# Minibinder variants against a putative 3-methyladenine DNA glycosylase

The target is a putative 3-methyladenine DNA glycosylase.

Target sequence: MRIDRDFLARPVLDVAPALLGALLQHDGVTLRLTEVEAYAGPADPGSHAYRGPTPRTEVMFGPPGHLYVYLSYGMHHCVNIVTGPDGTASAVLLRAAQVVEGLDLARERRQAGLSTPVTERDLARGPGRLTRALGLALRHDGLDLLAPEAEVRLRPGTRPPGVVRTGPRVGVSGEGGDGALFPWRFWIGDEPTVSAYRAAARRLGRAAPAGRHTPDEPQKDNDR

Starting binder sequence: MEYYTIDLENKEDRERLKKIYEKYRDVFEDNHHTPGKYIKVYSDGTLEDADDPDWKFKIEGFKE

In silico complex, binder last:
Amino acid sequence: MRIDRDFLARPVLDVAPALLGALLQHDGVTLRLTEVEAYAGPADPGSHAYRGPTPRTEVMFGPPGHLYVYLSYGMHHCVNIVTGPDGTASAVLLRAAQVVEGLDLARERRQAGLSTPVTERDLARGPGRLTRALGLALRHDGLDLLAPEAEVRLRPGTRPPGVVRTGPRVGVSGEGGDGALFPWRFWIGDEPTVSAYRAAARRLGRAAPAGRHTPDEPQKDNDR
Amino acid sequence: MEYYTIDLENKEDRERLKKIYEKYRDVFEDNHHTPGKYIKVYSDGTLEDADDPDWKFKIEGFKE
Repeated sequence: MRIDRDFLARPVLDVAPALLGALLQHDGVTLRLTEVEAYAGPADPGSHAYRGPTPRTEVMFGPPGHLYVYLSYGMHHCVNIVTGPDGTASAVLLRAAQVVEGLDLARERRQAGLSTPVTERDLARGPGRLTRALGLALRHDGLDLLAPEAEVRLRPGTRPPGVVRTGPRVGVSGEGGDGALFPWRFWIGDEPTVSAYRAAARRLGRAAPAGRHTPDEPQKDNDR
Repeated sequence: MEYYTIDLENKEDRERLKKIYEKYRDVFEDNHHTPGKYIKVYSDGTLEDADDPDWKFKIEGFKE
């Protein structure tokens, strides 16, 4: 499989699962992607672009193959790969990965400020952990992954991903979090680096139901 | 229910949020939403984007 501009210009629901197993490299660290989510822009109540472009989301409406990086709660970065033709606002959120090169540097980045040792499994297991392990920041927002000499590079994987699972997106509130309407989280089955599923809070003023996740979704260590 | 508001443009409010974040880091780092300016923090541990209330999550066992 080639990862070029034409591939990333395809519909986000085709691109997202095909990115599983792909390699994302920055500053001597290489991640193998194991969990992603698709966001379809104005047609998707879970997308940052649902209500149209803002200065922050403008990159989503641009050419495919560019990074969309933002700070969540002002504390950690999340990274997306823009998909679809120029003018469409779809993107793939990178949720989890396996560190396959640069383990020492990834661990140094992840271990900073933590007293408990970070295991190899957990280095990039979640969107905030992934960007921290890879060393991404807001300065990478808008970066073209396919430019010659790109600082951050996206390449095809060297191993088949195996079974691809689908389910509801993690932490998406409202209609966009409905697993029947938007089963737009994709992950490699039986992969230990996949993040745990966390349902969003239910409708305002109601407790989330007690219970387990569906059988086809990964579980966090006794989460919820 | 009772809540207070974090103004992300206010230094003291950002420091209060930072303390919560550091205590519940794993829950926050799994979250990909980005609030605009105001976050409501409820006594039951619900954090809600005041500018987009459909975006919220709950910290189980929340204690400030």

Every structure and every effect on binding described here is computed, and none is measured experimentally.

## K18Y+R25G

The starting binder is the first template. In its first helix, K18 rests against target M75, while R25 touches target L114 and sits near the like charge of target R132. With K18Y+R25G, predicted affinity is lower, and the binder cannot be placed reliably. Glycine may weaken the helix, or tyrosine may fit poorly, but the two effects cannot be separated.

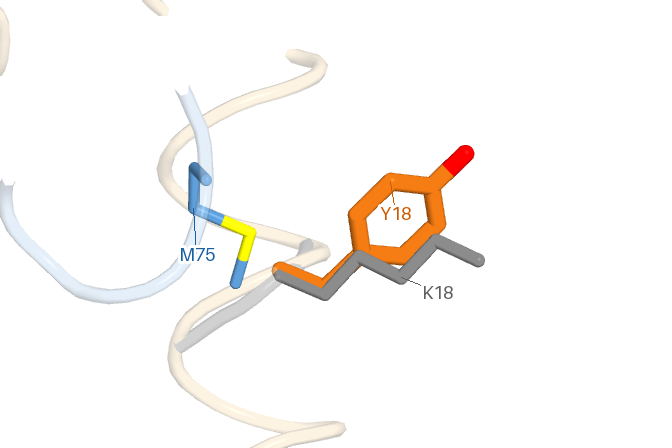
K18Y laid onto the template's pose beside target M75, with the old side chain gray, the new one orange and the target blue. Each close-up shows one of several predicted models, with close polar atoms joined by dashes; the discussion ignores those that don't recur across predictions.

## F28S

Binder F28, in the same helix, lies against target Y73 and hydrogen bonds through its backbone to target H76. The serine variant is predicted to bind more weakly. No dependable pose emerges, but a small hydroxyl side chain is probably a poor substitute for aromatic packing.

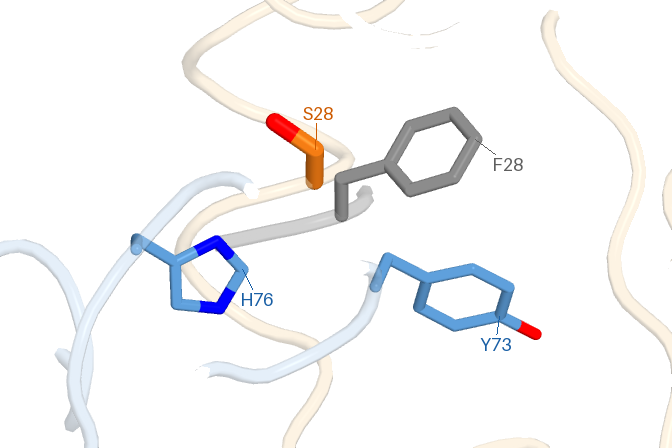
F28S with target Y73 and H76.

## D30S

At the end of the helix, binder D30 forms a salt bridge with target R198 and a backbone hydrogen bond to target R95. Serine leaves predicted binding essentially unchanged, so the template stays. The bridge disappears, the backbone bond survives, and binder D52 pairs with target R51. The lost bridge seems either dispensable or compensated.

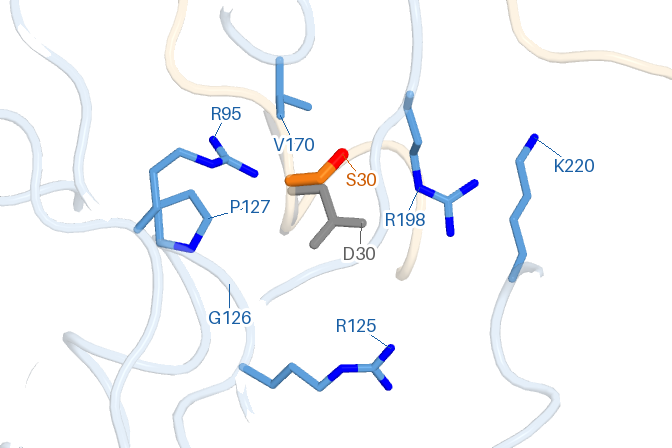
D30S among target R95, P127 and R198.

## H32P

In the loop after the helix, binder H32 contacts target Y39 and L93, hydrogen bonding to that tyrosine and, through its backbone, to target Y70. Predicted affinity is higher with proline, and this variant becomes the template.

P32 makes backbone hydrogen bonds to target H48 and Y70 and leans on target G171. Elsewhere, binder D52 and D54 pair with target R51, while binder N31 loses backbone bonds. Proline restricts the main chain, so it may hold the loop in a shape that suits this surface.

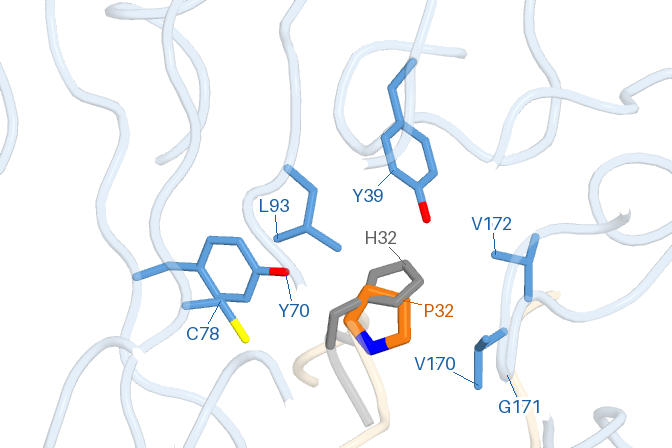
H32P with target Y39, Y70, L93 and G171.

## D49N

Binder D49, in the third strand, has no persistent contact with the target. Mutation to asparagine makes little difference to predicted binding and is not kept. N49 also finds no partner, consistent with the neutral result, although contacts shuffle around binder T34, P35 and I39.

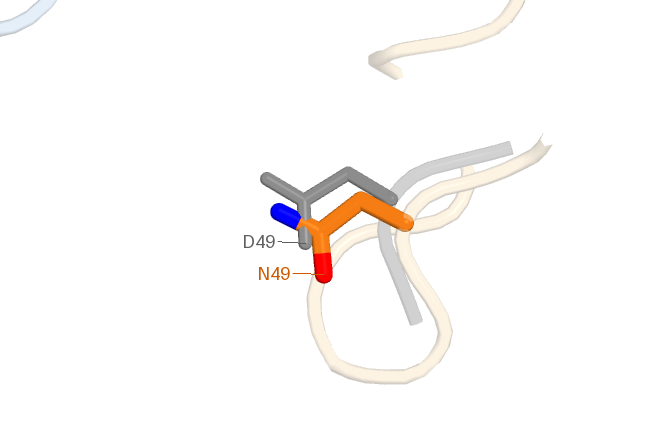
D49N, with no target residue near enough to draw.

## D52H

Binder D52 sits in a later loop, forming a salt bridge with target R51. With histidine, predicted affinity is about the same, and the template stands. H52 only grazes the arginine, binder W55 loses packing, and binder H33 gains a hydrogen bond to target Y73. These changes may roughly cancel.

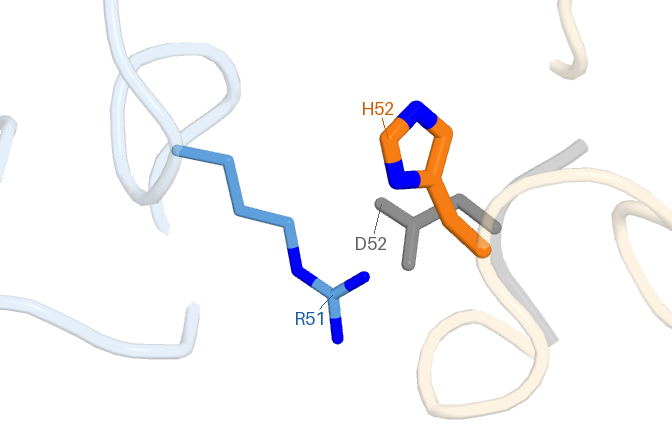
D52H beside target R51.

## K18W

Here tryptophan replaces binder K18, the helix residue lying on target M75. Predicted binding is reduced. W18 still meets the methionine, and binder L17 joins it, but salt bridges from binder E29 to target R129 and binder D54 to target R51 are lost. The bulky ring may disturb the helix's seating, which would also fit the earlier variant containing K18Y.

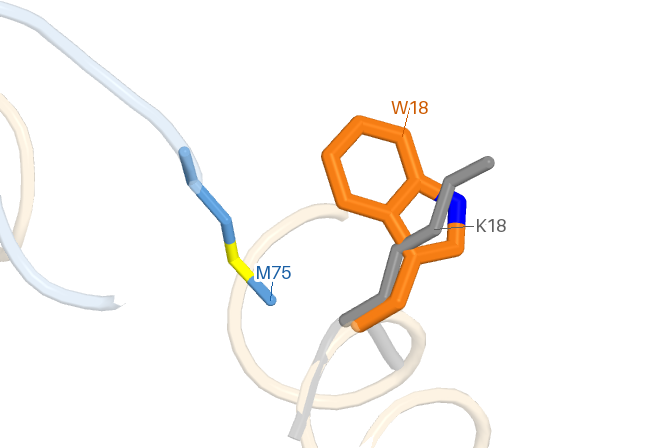
K18W next to target M75.

## D49N+D52H

This variant combines the mutations at binder D49, which has no lasting partner, and D52, which pairs with target R51. It is predicted to bind more tightly, although each mutation alone is neutral, and both join H32P in the template.

Neither new side chain holds a steady target contact. The binder shifts instead, bringing its L8 onto target Y73 and its P35 onto target H48 and R56, while its F28 and T34 give up contacts. Removing both negative charges may favor this seating, but the local contacts do not explain the gain.

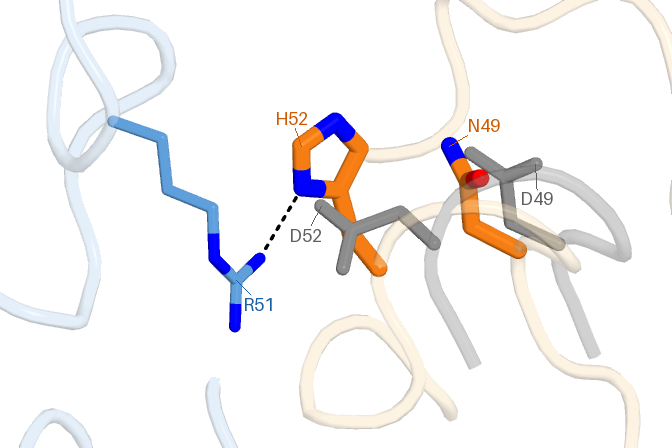
D49N+D52H with target R51.

## D30R

Arginine reverses the charge of binder D30, which still pairs with target R198. Predicted affinity hardly moves, and the template keeps aspartate. R30 retains the backbone bond to target R95 and reaches target A196, touching it and hydrogen bonding to its backbone. The long, flexible side chain apparently finds an adequate alternative to the salt bridge.

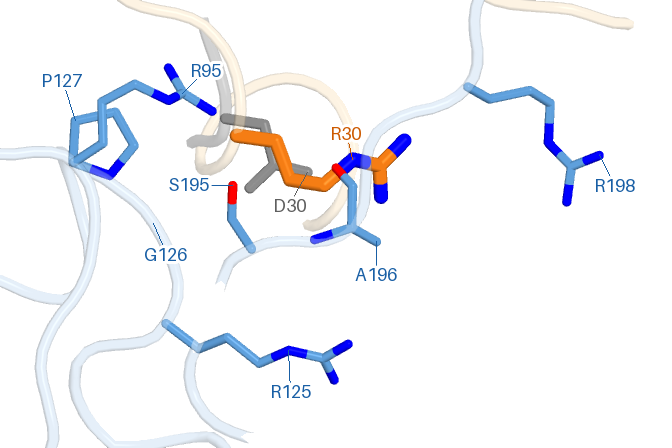
D30R with target R95, A196 and R198.

## I39E

In the second strand, binder I39 presses against target Y73. The glutamate variant is predicted to bind about as well and is not adopted. E39 hydrogen bonds to the same tyrosine, which gains contact with binder P35 and loses it with binder L8. Tyrosine offers both a ring and a hydroxyl, which may be why either partner serves.

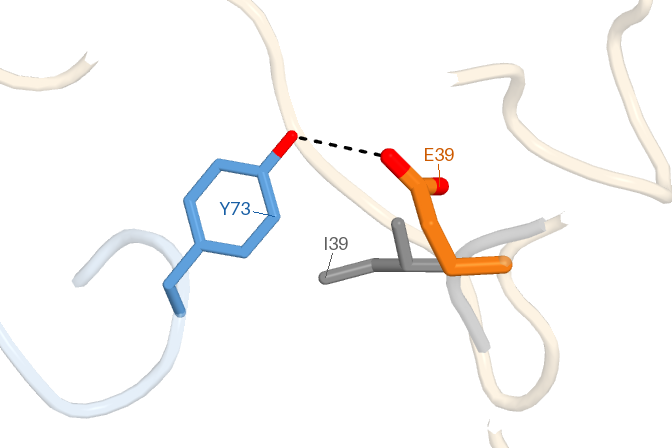
I39E beside target Y73.

## D30L

Leucine now replaces binder D30, with its backbone bond to target R95 and salt bridge to target R198. Predicted affinity is far lower, and the binder's placement becomes uncertain. Losing the charge is unlikely to be the whole cause, since serine and arginine are tolerated. More plausibly, a branched hydrophobic group is ill suited to this polar, arginine-rich patch.

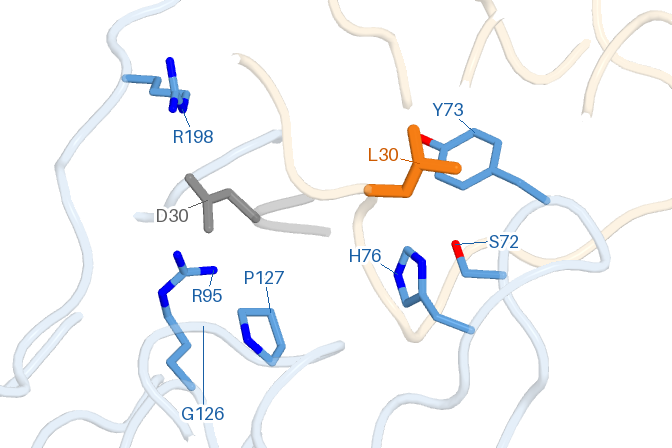
D30L laid onto the template's pose, near target R95, P127 and R198.

## D26I+K40I

Isoleucines replace binder D26, a helix residue paired with target R129, and binder K40, a second-strand residue without a steady target contact. The variant is predicted to bind much more weakly and yields no trustworthy pose. Loss of the salt bridge is a reasonable suspect, but K40I could affect the binder's own fold, and neither is tested alone.

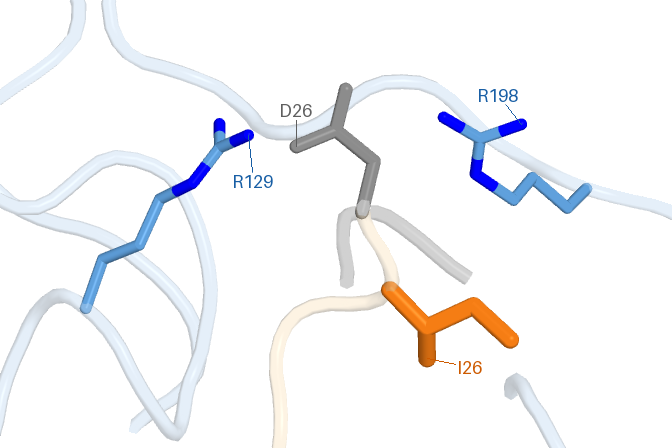
D26I laid onto the template's pose, with target R129 and R198.

## E29S

From the helix, binder E29 forms salt bridges with target R129 and R132 and a main-chain hydrogen bond with target G128. Serine reduces predicted binding. S29 merely brushes target H76, P127 and G128, and those bonds are gone. The position probably needs glutamate's reach and charge to engage the target's basic helix.

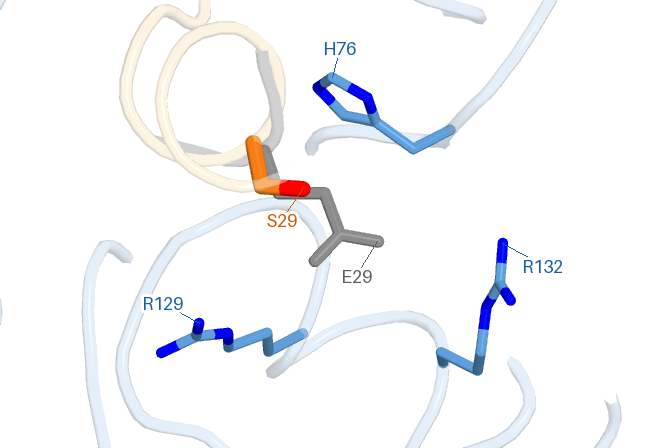
E29S with target H76, R129 and R132.

## H33G

Binder H33 follows the loop proline and rests on target G171. With glycine, predicted binding is greatly improved, and the mutation enters the template.

The pose shifts, and the G33 backbone hydrogen bonds to target H48 and Y70. Binder P32 gains a backbone bond to target S72 and packing against target P127, while binder N49 now hydrogen bonds to target Y73. Glycine's small size and conformational freedom likely let the main chain settle against the target.

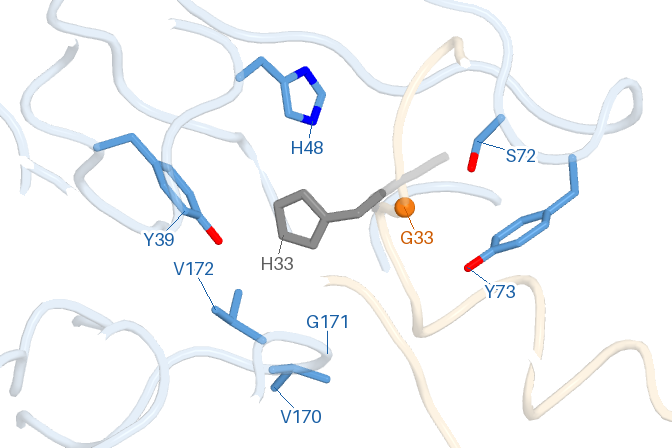
H33G among target Y39, H48, S72, Y73 and G171.

## T5V

Binder T5, in the first strand, makes no sustained target contact. Predicted affinity is similar with valine, so threonine stays. V5 is likewise off the interface, which probably explains the tolerance, though binder P32 loses its contact with target P127.

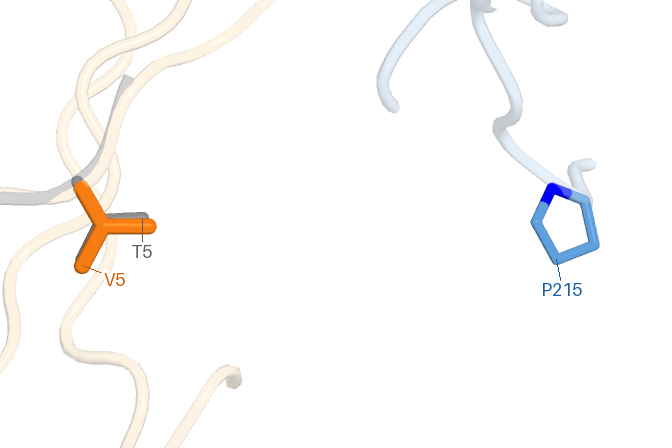
T5V with target P215.

## N31Q

Binder N31 opens the loop after the helix, its backbone bonded to target H76. Lengthening it to glutamine leaves predicted binding much the same, and the template is retained. Q31 keeps that bond, adds a backbone bond to target S72 and touches target Y73. As the pose shifts, binder L8, L17 and Y21 trade partners, so contacts appear redistributed without net benefit.

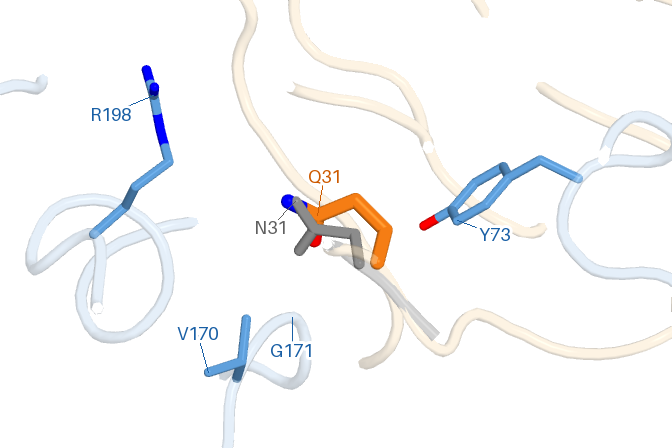
N31Q with target Y73, V170, G171 and R198.

## Y3F

In the first strand, binder Y3 lies against target T214. Removing its hydroxyl has no appreciable effect on predicted affinity, and the mutation is left out. The binder moves, and F3 only skims target P215, suggesting that this peripheral contact contributes little.

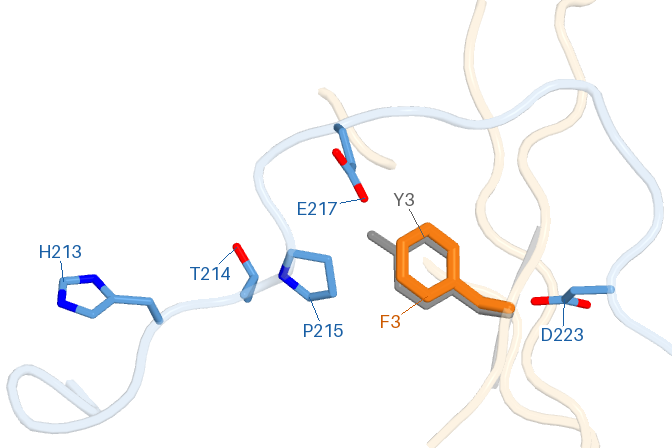
Y3F near target H213, T214 and P215.

## H32P+H33G+D49N+D52H

The best design carries these four mutations and is predicted to bind far more tightly than the starting binder, with a confidently modelled interface.

Final binder sequence: MEYYTIDLENKEDRERLKKIYEKYRDVFEDNPGTPGKYIKVYSDGTLENADHPDWKFKIEGFKE

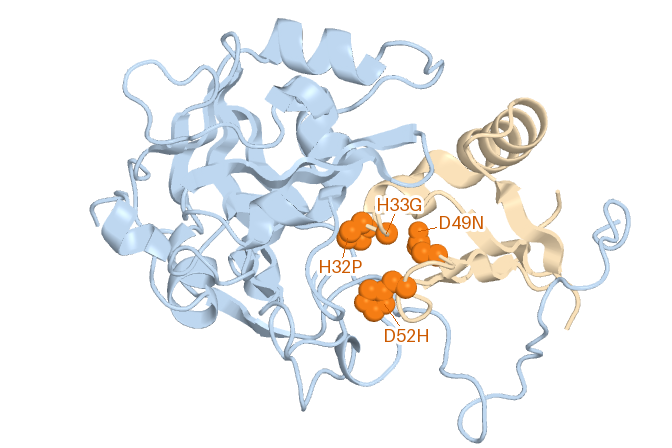
The final complex, with the target pale blue, the binder pale orange and the side chains that differ from the start as orange spheres.

## What the predictions favor

The predictions favor a compact binder loop, with proline at 32 and glycine at 33, that offers its backbone to target H48, Y70 and S72. They also favor N49 and H52, which help as a pair where neither helps alone.

Along the binder helix, the preferred residues are an aromatic F28 against target Y73 and an acidic E29 facing target R129. Acidic D26 looks worth keeping too, although that evidence comes from a double mutation. In the final model, binder Y21 covers target Y73, M75 and H76, and binder W55 nestles among target Y39, H48 and V172, but neither is tested by mutation.

Binder position 30 accepts polar side chains of either charge or none, and positions 3, 5, 31 and 39 tolerate the substitutions tried. The predictions argue against leucine at 30, a bulky aromatic at 18, and trimming F28 or E29 to serine.